# Fitting a minibinder to a TIM-barrel domain-containing protein

How does a small helical protein hold a surface where greasy side chains lie among charged groups and exposed loop backbone? It has to shield the nonpolar parts from water without stranding polar atoms that need partners. That is the problem posed by this site on a TIM-barrel domain-containing protein from Hyphomicrobiales.

Target sequence: MSRSGSAKCIQIYAPSLLHLPQGSPLVMATLPVIDWNDCLLQALRTGCEGRRELAYAAMVMVDPFACWEDFADLLQERGLSGVINFPPASVVEQATVAGTIDAGQETEFRRLEWFGSLGFRTIFATSTNHAIAVAQDRLRISLDAILYVSPAALEVPIRDEIELVAAHGSLAADQSPSLPVYELRAPDA

Starting binder: RRERTEEEVLEEMEILKDIMFKASKLVFKLITGEEMDEEEKEIARAIVDAIVEEIMERYLARR

The binder's first helix lies along a largely nonpolar stretch that includes target Val27, Val62, Pro64 and Val92. Its second helix meets target Phe65, and its N-terminal loop reaches target Glu69. All structures here, and all verdicts on binding, are computed rather than measured. Each candidate is made from, and compared with, the reference: the best design so far.

## 1. A23M

For A23M, the model expects binding to hold. Binder Ala23, in the first helix, rests against target Thr30. Methionine keeps that contact and reaches target Val92, but binder Leu26 and Val27 each give up some contact nearby. Gain and loss may cancel, and the starting design remains the reference.

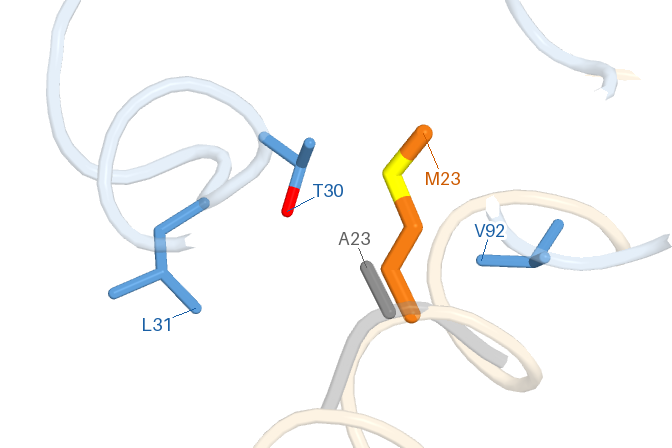
A23M beside target Thr30, Leu31 and Val92, with the old side chain gray, the new one orange and target residues blue. These views use one predicted model apiece and draw its polar contacts as dashes; a bond that most other predictions lack is treated as absent in the text.

## 2. R1H

Model output for R1H shows essentially unaltered binding. Arg1, at the tip of the binder's loop, forms a salt bridge with target Glu69, whereas histidine finds no lasting partner. The bridge seems to be worth little, as is common where water competes for both charges. Arg1 stays.

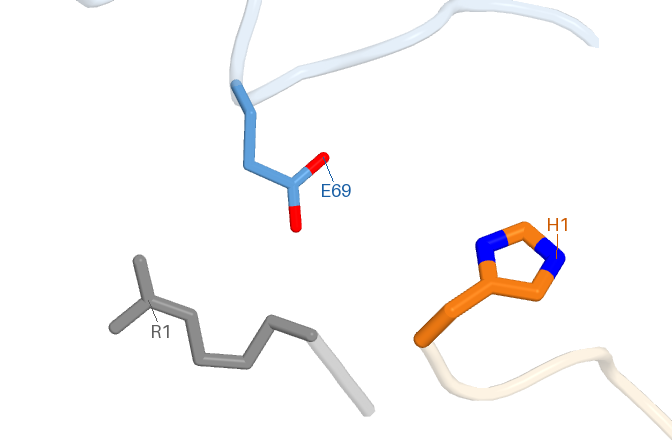
R1H with target Glu69.

## 3. L26F

The bottom line on L26F is that predicted binding is unaffected. Leu26, in the binder's first helix, touches target Val27 and Val91. The larger ring keeps the former and trades the latter for target Val92 and Leu154. One set of nonpolar contacts appears as good as the other, so the reference stands.

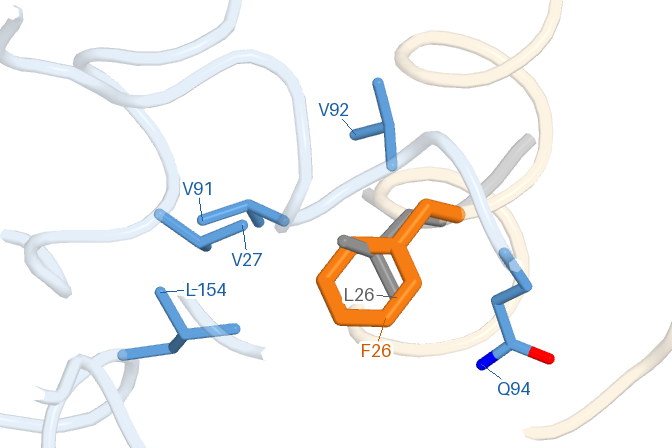
L26F among target Val27, Val91, Val92 and Leu154.

## 4. I19M and V27I

With I19M and V27I present, the binder's hold is predicted to loosen. Both lie in the first helix. Met19 keeps isoleucine's contacts with target Val62 and Val92 and adds Ala89, while Ile27 meets target Val27 and Leu31 as valine does.

Between them, however, binder Ala23 loses target Thr30 and binder Leu26 loses target Val91. The helix may sit less snugly, but this candidate cannot assign the cost to either substitution. Neither is kept.

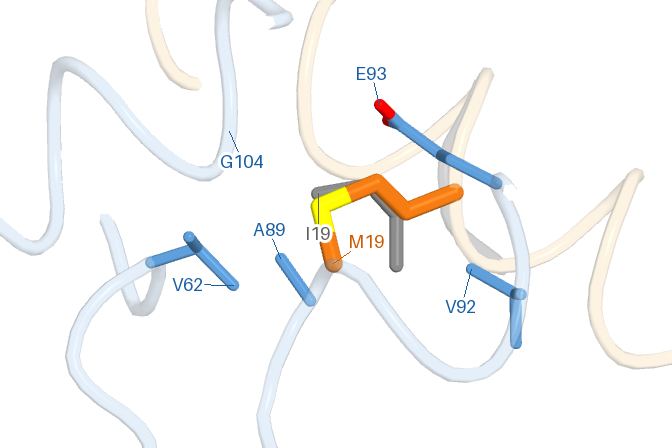
I19M with target Val62, Ala89, Val92 and Glu93.

## 5. E12Y and A23L

Computed affinity following E12Y and A23L turns out far lower. In the reference's first helix, Glu12 leans on target Pro64 and forms a salt bridge with target Arg111, while Ala23 touches target Thr30. The candidate cannot be placed reliably on the target, so its new contacts are unknown.

Tyrosine cannot supply glutamate's charge, and branched leucine might fit poorly where flexible methionine is tolerated. Either could contribute, and both substitutions are dropped.

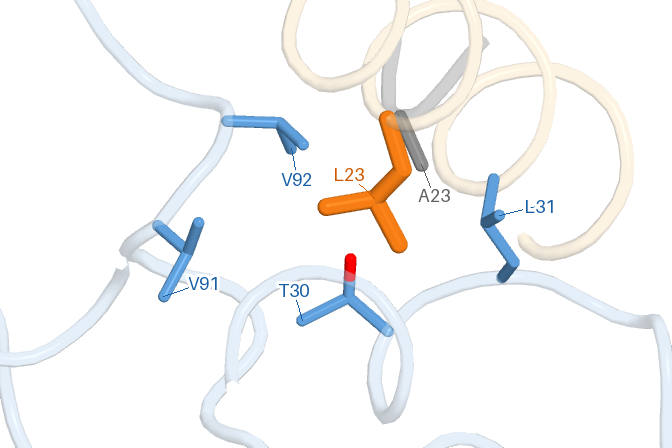
A23L with target Thr30, Leu31, Val91 and Val92.

## 6. R2Y

For R2Y, the model expects binding to rise. Arg2, in the binder's loop, has no stable contact with the target. Tyrosine settles against target Trp68 and Trp114 and hydrogen-bonds to target Arg111, while its backbone bonds to target Glu69.

A neutral ring with a polar tip plausibly suits this aromatic patch better than a positive charge close to the target's arginine. Although binder Leu26 loses target Val91, this candidate becomes the reference.

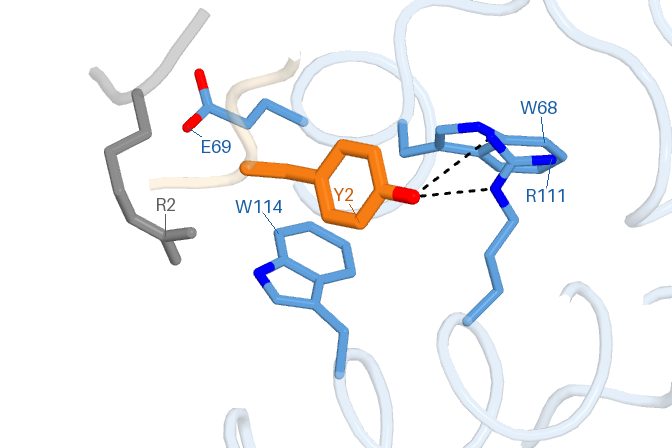
R2Y, with the old binder laid onto the new pose, beside target Trp68, Glu69, Arg111 and Trp114.

## 7. M13L

Model output for M13L indicates little change in binding. In the current reference, first-helix Met13 touches target Pro64 and Phe65. Leucine retains only Phe65, and binder Val52 slips away from that ring. The lost contacts appear dispensable, but nothing is gained, so Met13 stays.

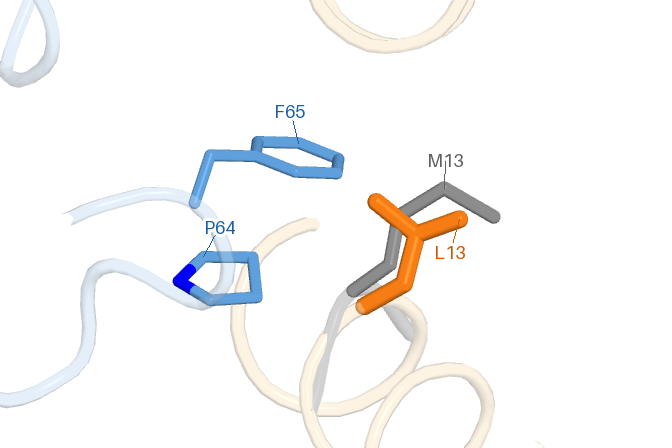
M13L beside target Pro64 and Phe65.

## 8. I55R

The bottom line on I55R is greatly improved predicted binding. Ile55, in the binder's second helix, offers only nonpolar contact with target Phe65. Arginine preserves it, forms a salt bridge with target Asp35, and hydrogen-bonds to the backbone of target Pro32 and Ile34. Binder Arg4 also comes to rest on target Pro64.

The likely explanation is arginine's dual character: its hydrocarbon stem can cover a ring while its charged head satisfies nearby oxygen atoms. I55R joins R2Y in the reference.

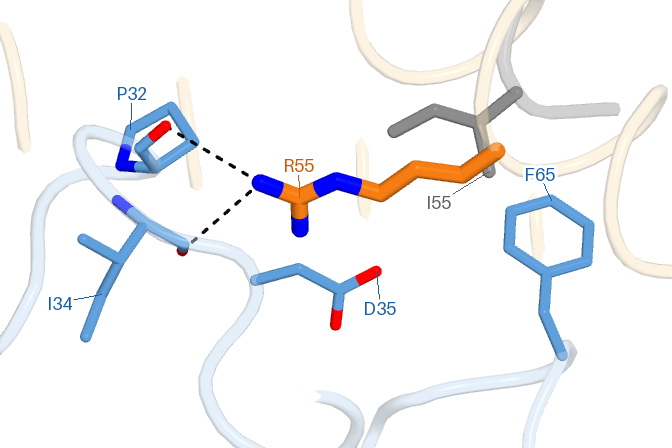
I55R with target Pro32, Ile34, Asp35 and Phe65.

## 9. M56L

With M56L in place, the binder's grip is expected to stay about the same. Methionine and leucine both lie against target Phe65 from this second-helix position, and their similar size and greasiness probably make them interchangeable. Binder Tyr2 loses some contact with target Arg111 at no evident cost. The reference is unchanged.

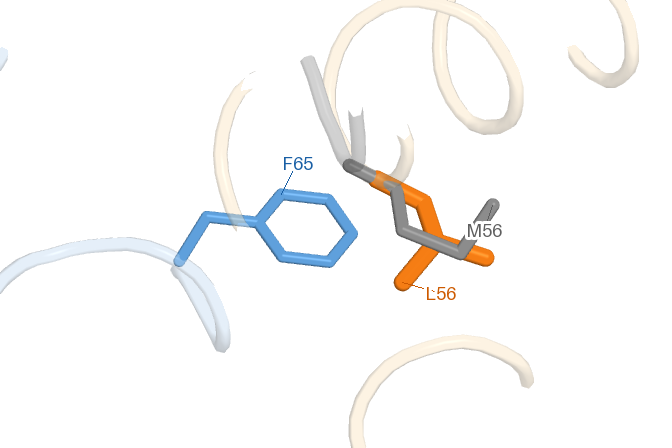
M56L beside target Phe65.

## 10. R4L and M56Y

Modelled affinity following R4L and M56Y turns out higher. Arg4, in the binder's loop, touches target Pro64 and hydrogen-bonds to its backbone, but sits near the like charge of target Arg111. Leucine keeps the nonpolar contact and sheds both the bond and the charge. In the second helix, Tyr56 replaces methionine against target Phe65. Elsewhere, binder Val9 gains Phe65 and binder Leu16 loses Pro64.

Relief of repulsion, contact between aromatic rings, or both could account for the gain. Neither substitution is tested alone, and both are carried forward.

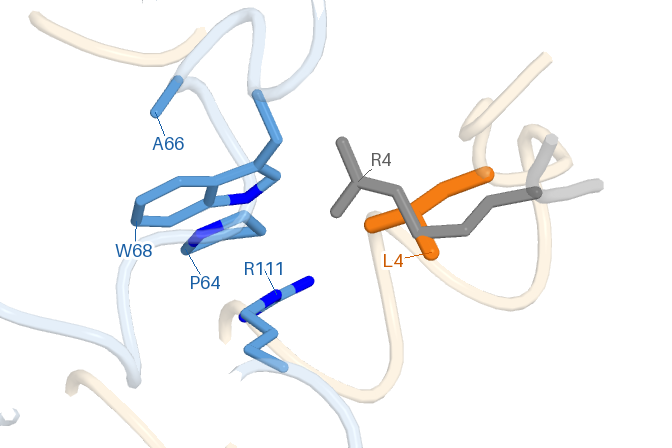
R4L among target Pro64, Ala66, Trp68 and Arg111.

## 11. R1K

For R1K, the model expects binding to stay level. Binder Arg1 now lies against target Glu69 and makes a backbone hydrogen bond with it, and lysine does the same. An interaction made through the backbone should depend little on the side chain. Arg1 is retained.

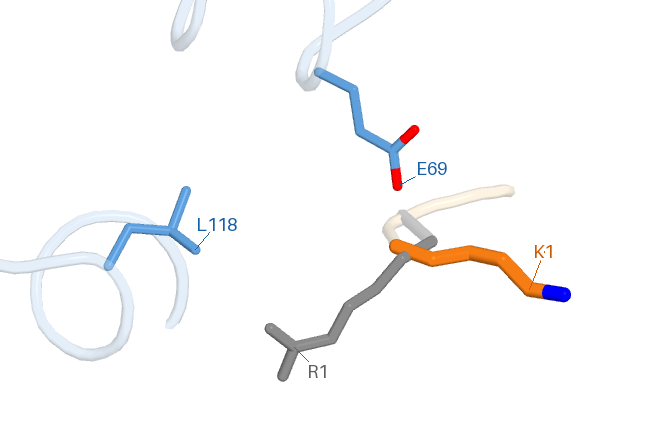
R1K with target Glu69 and Leu118.

## 12. Y56F and Y59F

Model output for Y56F with Y59F points to unaltered binding. Both second-helix tyrosines touch target Phe65, as do the phenylalanines that replace them. This suggests that the rings provide the contact and the hydroxyl groups add little. The reference keeps its tyrosines.

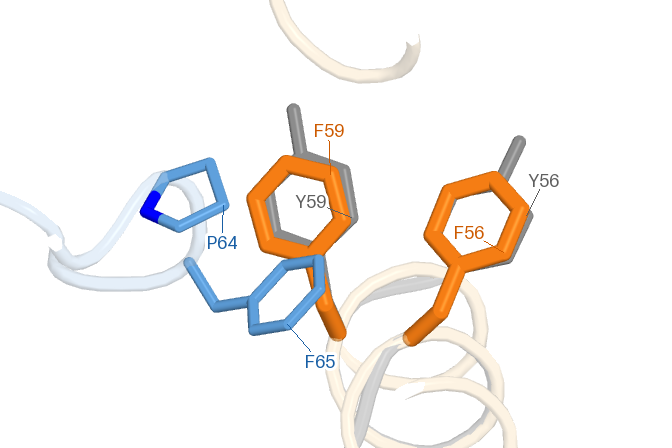
Y56F and Y59F beside target Pro64 and Phe65.

## 13. K22I

The bottom line on K22I is poorer predicted binding. Lys22, in the binder's first helix, lies against target Val92. Isoleucine keeps that contact and adds target Ala95 and Val97, but binder Ile19, one turn away, loses target Val92 and Glu93. The branched side chain may win its new contacts at its neighbour's expense. Lys22 stays.

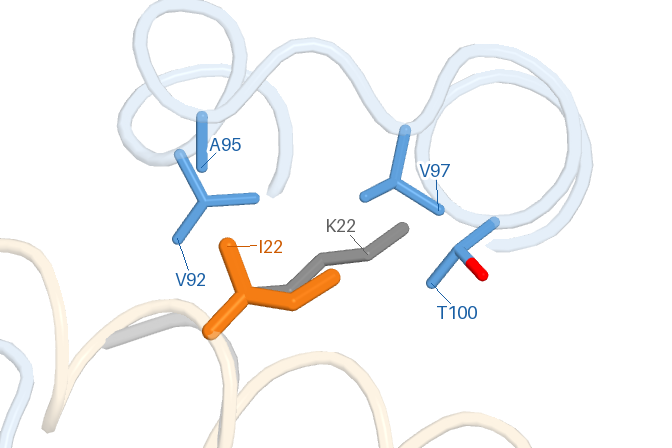
K22I with target Val92, Ala95, Val97 and Thr100.

## 14. V27F

With V27F present, the binder's hold is predicted to remain much as it is. The binder's Val27, in the first helix, meets the target's Val27 and Leu31, and phenylalanine additionally reaches target Met28. There seems to be room for a ring but no reward for it, so the substitution is not adopted.

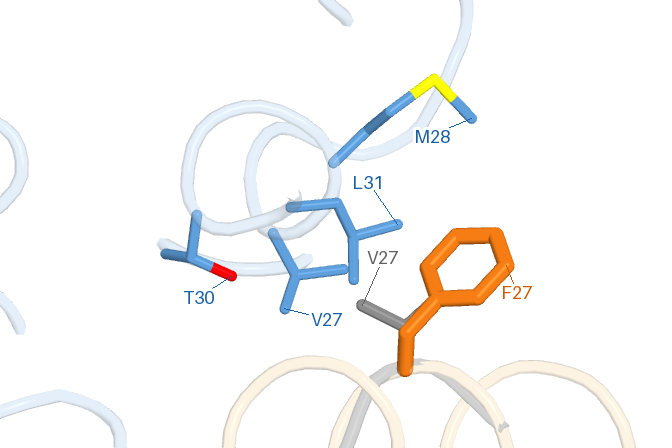
V27F beside target Val27, Met28, Thr30 and Leu31.

## 15. I19M

Computed affinity following I19M alone turns out about unchanged. Binder Ile19 touches target Val62, Val92 and Glu93, and methionine keeps these while adding Ala89. The loss in candidate 4 may therefore stem from V27I or from the pairing, although the reference has changed since then. Ile19 remains.

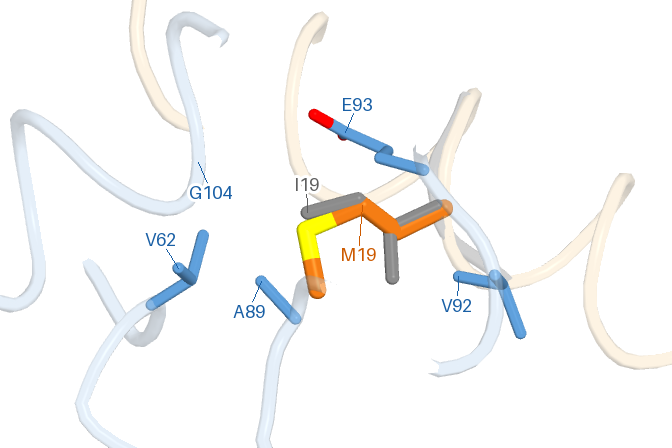
I19M among target Val62, Ala89, Val92 and Glu93.

## The resulting design

The best design of the series is candidate 10, which carries R2Y, R4L, I55R and M56Y. It is predicted to bind far better than the start, and its interface is modelled with confidence.

Final binder: RYELTEEEVLEEMEILKDIMFKASKLVFKLITGEEMDEEEKEIARAIVDAIVEERYERYLARR

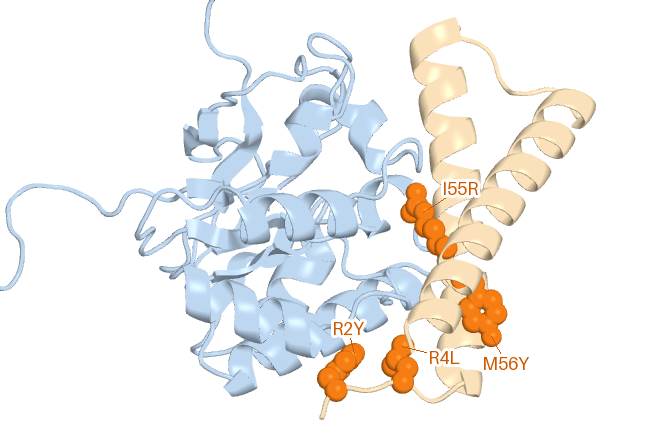
The whole final complex, with the target pale blue, the binder pale orange and the side chains that differ from the start as orange spheres.

## What this target wants from a binder

The predictions favor a nonpolar centre with well-matched polar edges. The clearest preferences are arginine at binder position 55, linking target Phe65 to Asp35 and the adjacent backbone, and tyrosine at position 2, against target Trp68, Trp114 and Arg111. Leucine at position 4 and an aromatic ring at 56 are favored as a pair.

Binder positions 9, 13, 52, 56 and 59 surround target Phe65 with nonpolar surface, and the similar side chains tried at 13, 56 and 59 are tolerated. Positions 19, 23, 26, 27 and 30 extend that surface along the first helix. Around it, binder Glu12 pairs with target Arg111, binder Arg58 pairs with target Asp35, and binder Arg62 bonds to the backbone of target Phe65.

The predictions give no reason to enlarge side chains at 19, 23, 26 or 27 merely to add contacts. They disfavor isoleucine in place of Lys22, the pairing of I19M with V27I and, most strongly, E12Y together with A23L.